# A minibinder on the helical face of an HxlR-family regulator

The surface covered by the binder was largely helical, with a short stretch of loop at one edge. It belonged to an HxlR-family transcriptional regulator from Actinomycetes.

Target sequence: MNKDGCEVFVSDCHVRAAVELINHTWDPVVVSALRMGPTRRSVLLGRISGASDKVLTESLRRLTSHGLVTRASSESRRDTALYELTALGASFASGPLAHLAEWAAEHQVELSSRQPPAGGGRTSEPA

Starting binder, 84 residues: SDEIENIIKVARKYIKELKGMKGPKAKKILRMFRANLRKMQKIYDRRSSGDDDDDDDEIRRIMKEFPLAQIVFFNFMFDNALQN

Backbone model:
């Protein structure tokens, strides 16, 4: 069986590939929004307001190229196209993404009160 | 400014949907969106009046955090639909 085509380095390419699925801010949001079933692009845009038309287009393109999303409609027009999760996309959405979201929601107060240690220390603010 | 206004509108829609739901998870998510909405509304009001540009870093944090909050919302709505 062929392993994933990792680069020269001995990193865990499988974990990195999964992490990259949530690397762009809107990609996991689009995946989550599509869990309810095939959805028109215009409806997606309304449901996740705060994302521009361009941002949604780029997100759908990336998710399609990763095999998580596919066009489910016979319509060729972008604004009437139906998008849906593939089996892989649904697996990602119901598994790791759902667990990550639930964990984050459960620990929201704790995470907020700890303040992540910035890689560069504290920033001073002049008065 | 249009981005913050759109986020505020969506957050209000989510709050309206969550208010009709019962259970501790729905209430927890509702509290999360309400707290963030108050913060975003204050920032929006200050920028509309032109009073404070110190908000730029806070706006960036909101823009990064709001998509994650949407994931929490959509996942809750899906799980709730499955149980009905």
């Amino acid at each position: 069986m062929n392993k994933d085509g990792c680069e020269v380095f001995v990193s865990d390419c499988h974990v990195r590939a999964a992490v990259e699925l949530i690397n762009h801010t809107w990609d996991p949001v689009v995946v989550s929004a599509l869990r309810m079933g095939p959805t028109r692009r215009s409806v997606l845009l309304g449901r996740i307001s705060g994302a521009s038309d361009k941002v949604l287009t780029e997100s759908l393109r990336r998710l399609t190229s990763h095999g998580l999303v596919t066009r489910a409609s016979s319509e060729s027009r972008r604004d009437t196209a139906l998008y849906e999760l593939t089996a892989l996309g649904a697996s990602f959405a119901s598994g790791p993404l759902a667990h990550l979201a639930e964990w984050a929601a459960e620990h929201q107060v704790e995470l907020s009160s700890r303040q992540p240690p910035a890689g560069g220390g504290r920033t001073s603010e002049p008065a | 400014s249009d981005e913050i206004e759109n986020i505020i509108k969506v957050a209000r829609k989510y709050i309206k949907e969550l208010k009709g739901m019962k259970g501790p998870k729905a209430k927890k998510i509702l509290r999360m969106f309400r707290a963030n909405l108050r913060k975003m509304q204050k920032i929006y009001d200050r920028r509309s009046s032109g009073d404070d540009d110190d908000d730029d870093d806070e706006i960036r944090r909101i823009m990064k955090e709001f998509p994650l909050a949407q994931i929490v919302f959509f996942n809750f709505m899906f799980d709730n639909a499955l149980q009905n």

One part of this surface ran from the target's Trp26 and Val29 to Arg35 and Met36. Another led from Arg47 and Ile48 into a loop at Ser49 and Gly50, and a third lay around Ala101, Ala104 and Ala105. All structures and binding outcomes described here came from a predictive model, not from experiment.

Every mutation was made in the binder, and each mutant was compared with the template, the best design up to that point. The starting template could not be placed reliably on the target, so its residues had no assignable contacts.

## The binder's third helix and its neighbours

K25Y/K28N/I71K removed two lysines from the binder's second helix and put one into the third, all at positions without known partners. The combination was predicted to impair binding. The mutant had no dependable pose, so no contact explained the loss.

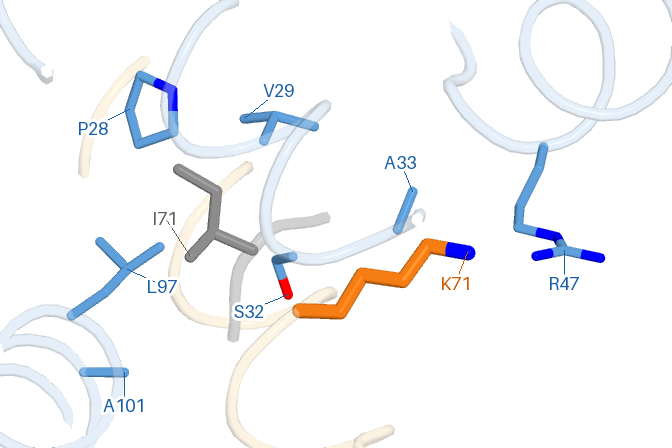
I71K near target Pro28, Val29, Ser32 and Ala101, with the old side chain gray, the new one orange and target residues blue. In every panel, a dashed line is a polar contact in that particular model; some don't hold up in repeat predictions, and the text doesn't count them.

K28T/F74A/D79G replaced a lysine, an aromatic ring and an acid, again with no defined contacts. By the model, this mutant was less likely to bind. Its placement stayed uncertain, though a lost nonpolar surface or a helix-loosening glycine might have contributed.

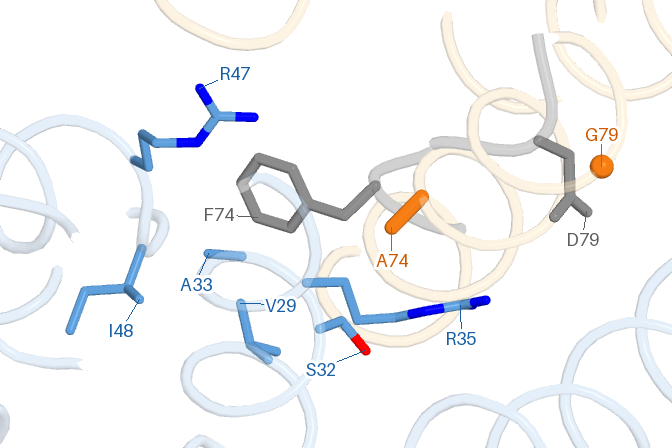
F74A and D79G with target Val29, Ser32, Ala33, Arg35 and Arg47.

N75F exchanged a small amide of unknown role for a phenyl ring. Predicted binding declined. No reliable pose emerged, but this single mutation showed that extra hydrophobic surface was not automatically useful.

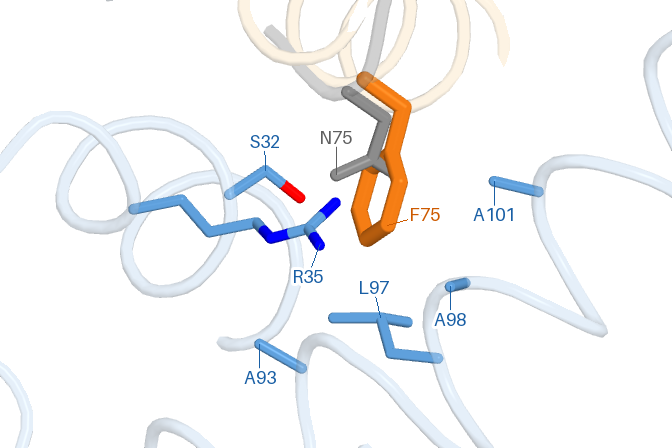
N75F with target Ser32, Arg35, Leu97 and Ala101.

K64Y/Q70E/I71V altered three unplaced residues of the third helix, shifting the charge toward negative. The likelihood of binding was essentially unchanged in the model. The pose remained unresolved, and the template was kept.

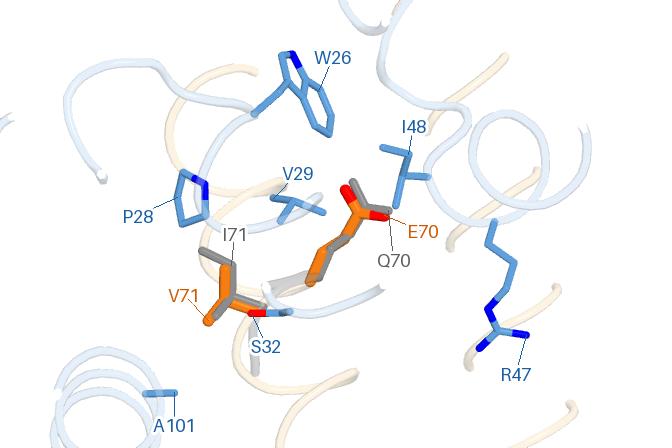
I71V and Q70E with target Trp26, Pro28, Val29 and Arg47.

Y14M/I71H removed a ring from the first helix and added a polar one to the third, where neither old residue had an established partner. The pair was predicted to impair binding. Without a trustworthy pose, the cost could not be assigned to either mutation.

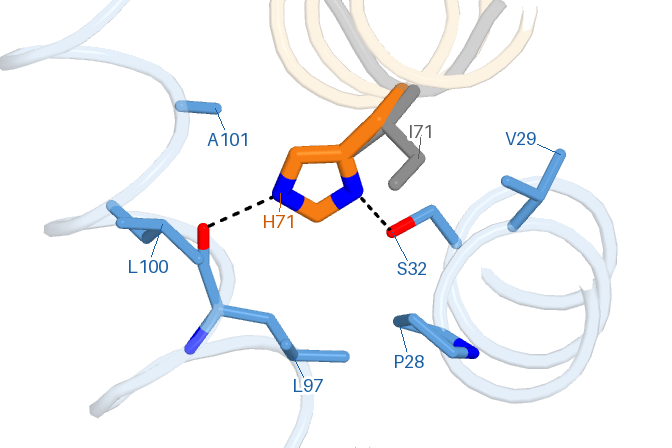
I71H with target Pro28, Val29, Ser32 and Leu97.

V10M/I71V/Q83A lengthened one nonpolar side chain, shortened another and trimmed a glutamine, none with known contacts. The model found this mutant about as likely to bind as the template. Contacts did appear: binder Met10 lay against target Arg47 and Ser49, and Val71 against Pro28, Val29 and Leu97, while Ala83 found no lasting partner. They brought no clear advantage, and the mutations were dropped.

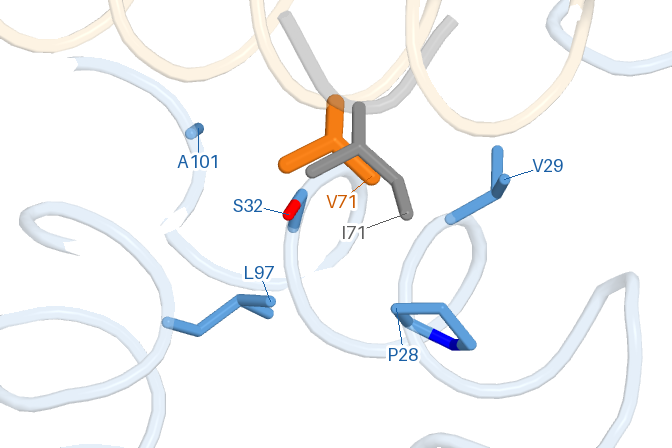
I71V with target Pro28, Val29 and Leu97.

Y14F/K25E/F66Y removed one aromatic hydroxyl, added another and reversed a charge, still without a pose to define the old contacts. Binding was predicted to suffer. The mutant could not be placed either, leaving the cause open.

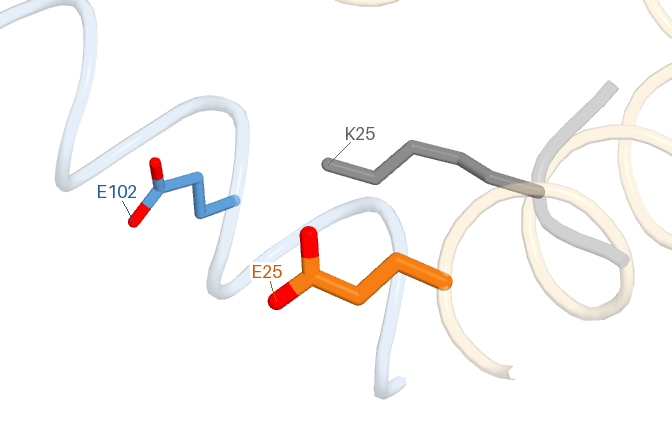
K25E with target Glu102.

M63Q/P67E put polar side chains in place of two nonpolar ones, whose partners were unknown, about a turn apart on the third helix. The result was less likely to bind, by the model. Its pose was again uncertain; the added polarity may have made this face of the helix harder to bury.

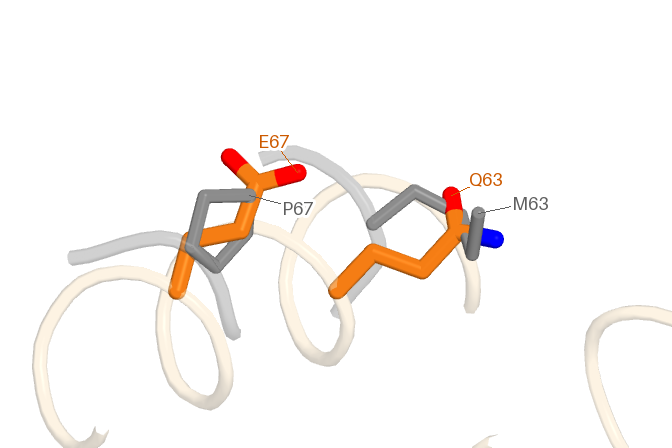
P67E and M63Q, with the old binder laid onto the new pose and no target residue near enough to draw.

P67V replaced the same unplaced proline with a small branched hydrocarbon. It was predicted to improve binding greatly, and the mutant became the template. The binder now had a defined pose, with Val67 resting on target Trp26 and Val29. Proline lacks a backbone NH and can distort a helix, so its removal may have helped. Yet the glutamate mutant had also lacked it, which suggested that a compact nonpolar replacement mattered too.

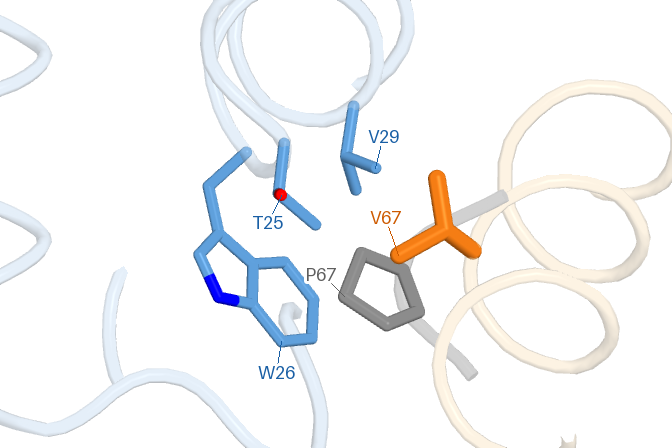
P67V with target Thr25, Trp26 and Val29.

## The rim of the site, from Met36 to Gly50

F78L/A81S changed binder Phe78, which lay across target Arg35 and Met36, and Ala81, which touched Met36. The model judged binding less likely. Leu78 kept both partners, but Ser81 had no stable contact. Binder Phe74 also left Val29, although Ile71 reached Ser32 and Asn75 packed against Arg35. A flat ring and a methyl group may have suited the long arginine and methionine side chains better.

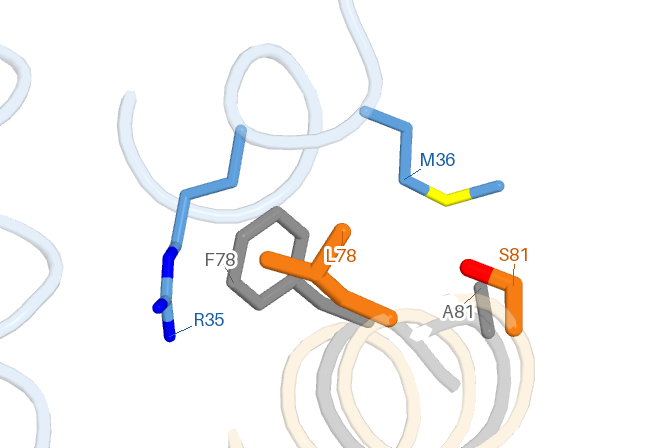
F78L and A81S with target Arg35 and Met36.

I7M/V10M/L68M put methionine at three positions. Binder Ile7 had grazed target Ser49 and Gly50, Val10 had rested on Ser49, and Leu68 had covered Ala101, Ala104 and Ala105. Together the mutations were predicted to impair binding severely. Met7 reached Trp26, which binder Met63 no longer touched, and Met10 added Arg47, but Met68 retained only Ala104. Longer, more flexible chains seemed to rearrange the packing without tightening it, though no one mutation could be blamed.

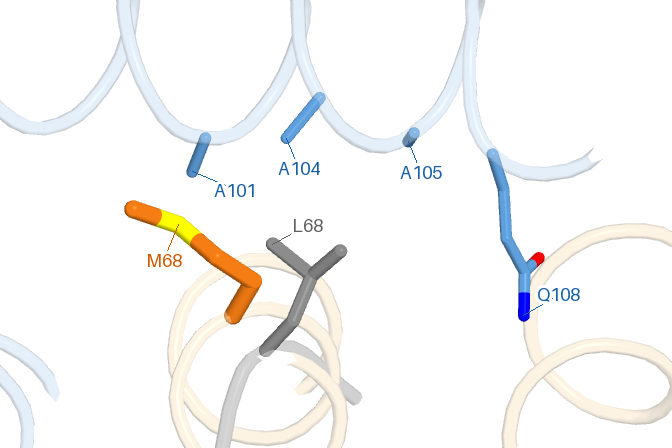
L68M with target Ala101, Ala104, Ala105 and Gln108.

Y14Q replaced the binder tyrosine that hydrogen-bonded to the backbone of target Arg47. This mutant was far less likely to bind, by the model. Gln14 only brushed Arg47 and the pose shifted. Binder Lys28 lost a salt bridge to Glu106, and Leu68 lost Ala105, despite new contacts elsewhere. Glutamine can also donate a hydrogen bond, so the tyrosine's reach and rigidity were probably what had held this edge in place.

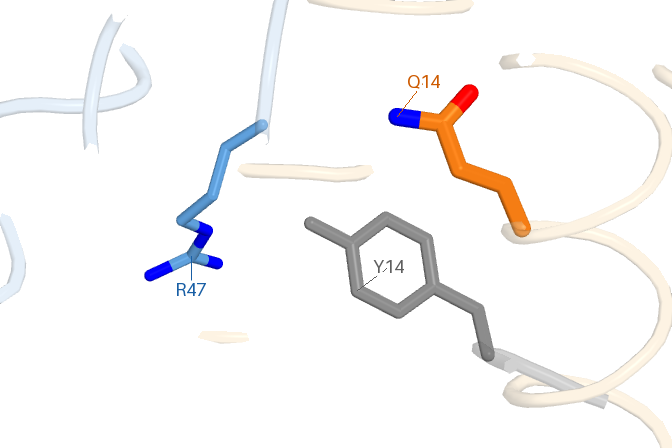
Y14Q with target Arg47.

## Trp26, the adjoining loop and the alanine patch

F66Y/V67A added a hydroxyl to binder Phe66, which lay on target Ser49, and shortened Val67, which touched Trp26 and Val29. The pair was predicted to improve binding and was carried forward in the template. Tyr66 kept its packing and hydrogen-bonded to Ser49, Ala67 still met Trp26, and binder Met63 reached Gly50. The hydroxyl plausibly suited the polar loop, while alanine favors a helix and may have allowed a closer approach. Their contributions were not separated.

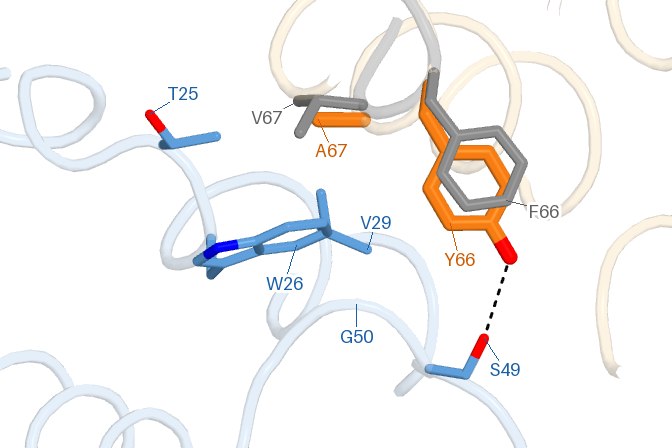
V67A and F66Y with target Trp26, Val29, Ser49 and Gly50.

K28R/D57E/L68M changed binder Lys28, which touched target Ala105, Asp57, which had no regular partner, and Leu68 on the three alanines. Modelled binding weakened. Arg28 kept Ala105 and Glu57 remained free, while Met68 held Ala101 and Ala104 but lost Ala105. Binder Val72 picked up that alanine and Ile71 reached Leu97, apparently without making up the difference.

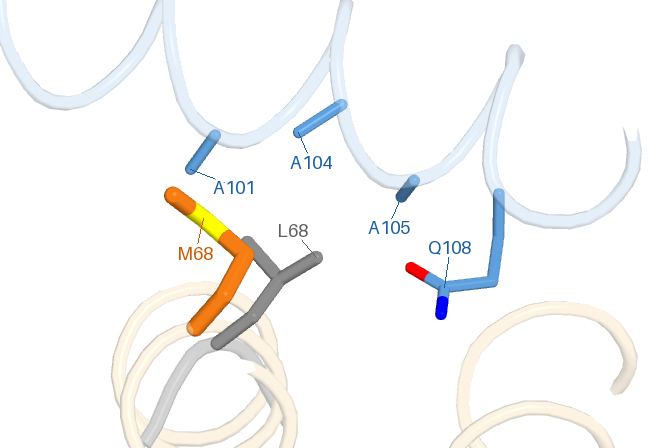
L68M with target Ala101, Ala104 and Ala105.

I7Q/M63Y/N75W replaced binder Ile7 and Met63, both against target Gly50, and Asn75, which hydrogen-bonded to Arg35. The model made binding much less likely, and the defined pose disappeared. Large rings may have crowded the interface. Both aromatic replacements of Asn75 had fared poorly, although only the phenylalanine was tested alone.

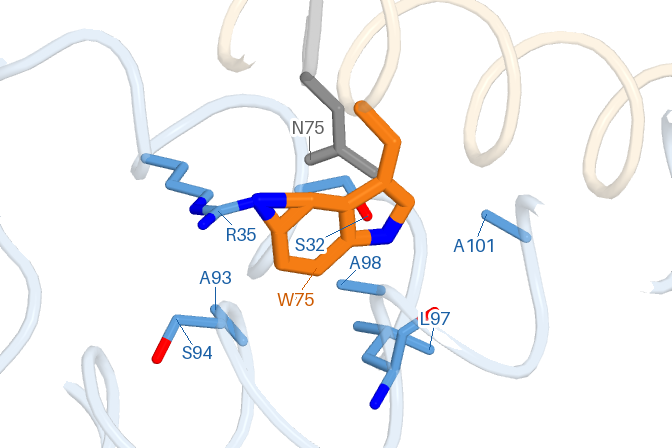
N75W with target Ser32, Arg35, Leu97 and Ala101.

R61L/E65T/Q70L altered binder Arg61, which skimmed target Gln115, Glu65, which skimmed Gln108 and Ser112, and Gln70, which lay on Val29. Predicted binding hardly moved, and the template stood. Leu61 and Thr65 made no persistent contacts, while Leu70 added Ile48 to Val29. Binder Lys28 and Met32 slipped off Ala105 and Met63 off Gly50, so gains and losses may have cancelled.

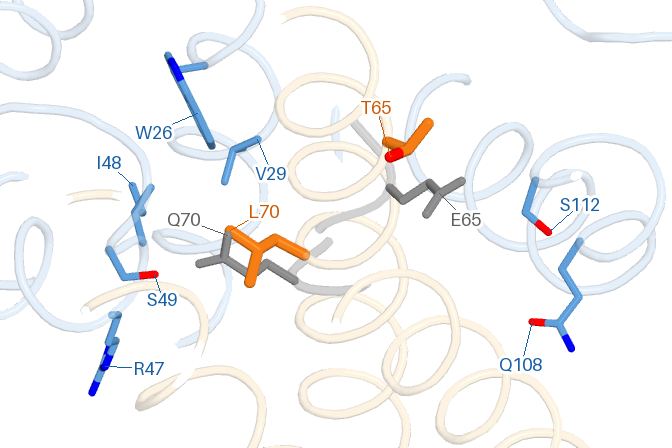
Q70L and E65T with target Val29, Ile48, Gln108 and Ser112.

E3Q/M63V/F78Y changed binder Glu3, which just reached target Gly50, Met63, which packed against it, and Phe78 on Arg35 and Met36. By the model, the mutant was more likely to bind, and it became the template. Gln3 packed on Gly50 and hydrogen-bonded to its backbone, Val63 settled on Trp26, and Tyr78 preserved the ring's contacts. Binder Tyr66 also gained a hydrogen bond to the Ile48 backbone. Unlike a carboxylate, an amide can donate to a backbone carbonyl, which offered one explanation, though the gain belonged to the three mutations together.

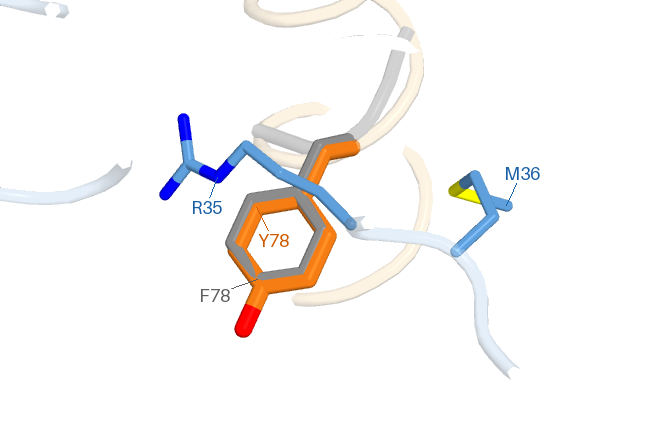
F78Y with target Arg35 and Met36.

L68M, on its own, replaced the leucine spanning target Ala101, Ala104 and Ala105. It was predicted to impair binding. Met68 touched only Ala104, and despite some new packing nearby, binder Ile71 lost Ala101, Asn6 lost Ser49, and Tyr66 lost its bond to Ile48. Branched leucine probably covered the shallow alanine patch better than an unbranched chain, and helped to seat the rest of the binder.

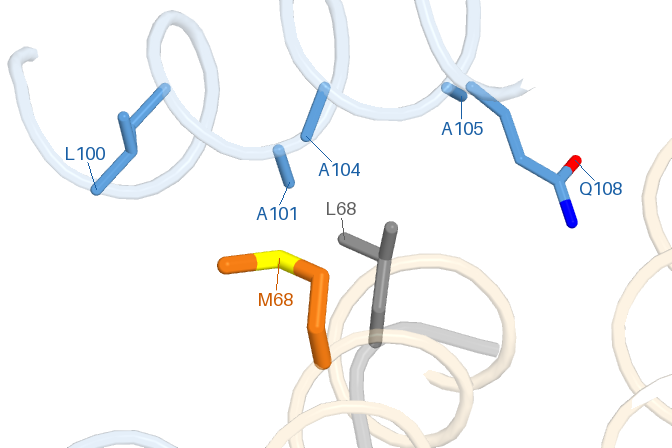
L68M with target Ala101, Ala104, Ala105 and Gln108.

D55A/L68M combined that substitution for the alanine-covering leucine with the removal of a binder loop aspartate that had no settled contact. Binding was again less likely in the model. Ala55 stayed free, and Met68 met Ala101 and Ala104 but not Ala105. Binder Gln70 gained a hydrogen bond to the Ser49 backbone, but Tyr66 lost its bond to Ile48. The loop mutation evidently did not offset the methionine.

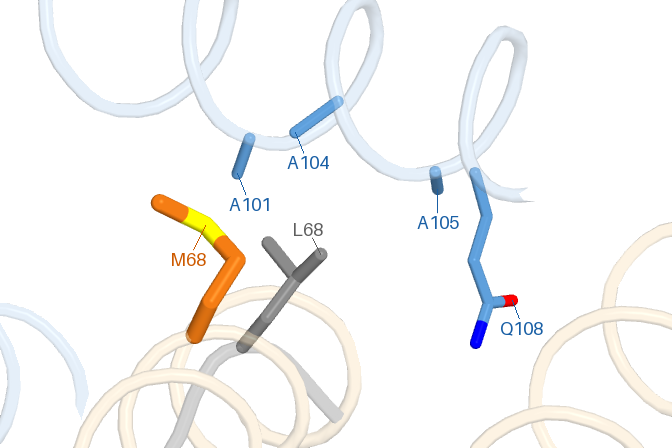
L68M, from the D55A/L68M mutant, with target Ala101, Ala104 and Ala105.

## The assembled interface

The best design carried E3Q/M63V/F66Y/P67A/F78Y. It had a confidently modelled interface and was predicted to be far more likely to bind than the starting binder.

Final sequence: SDQIENIIKVARKYIKELKGMKGPKAKKILRMFRANLRKMQKIYDRRSSGDDDDDDDEIRRIVKEYALAQIVFFNFMYDNALQN

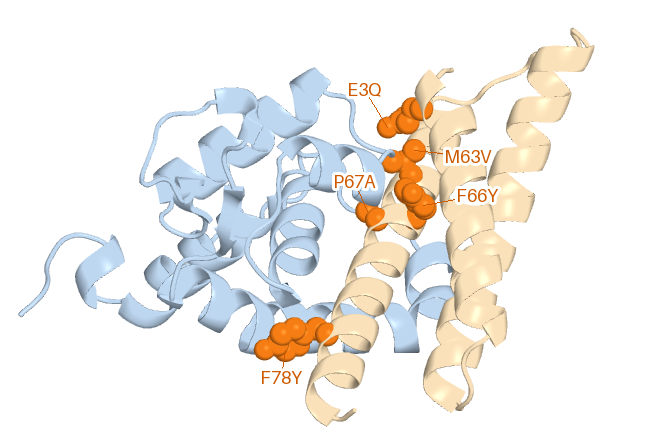
The whole final complex, with the target pale blue, the binder pale orange and side chains that differ from the start as orange spheres.

The predictions favored a third helix that presented compact nonpolar side chains to the centre of the site. Binder Val63 and Ala67 met target Trp26, Ile71 spanned Pro28, Val29, Ser32 and Ala101, and Leu68 covered the alanine patch with support from Lys28, Met32 and Val72. Further along, Phe74 lay on Ser32, Ala33 and Arg47, and an aromatic ring at position 78 and alanine at 81 suited the Arg35 and Met36 end.

At the rim, the model favored neutral hydrogen-bonding groups: binder Tyr14 to the Arg47 backbone, Tyr66 to that of Ile48, Gln3 to that of Gly50, and Asn75 to Arg35.

Single mutations argued most clearly against proline at binder position 67, glutamine at 14, methionine at 68 and phenylalanine at 75. Charged or polar residues at 67 and 71 also looked unfavorable, but were seen only in combination with other mutations.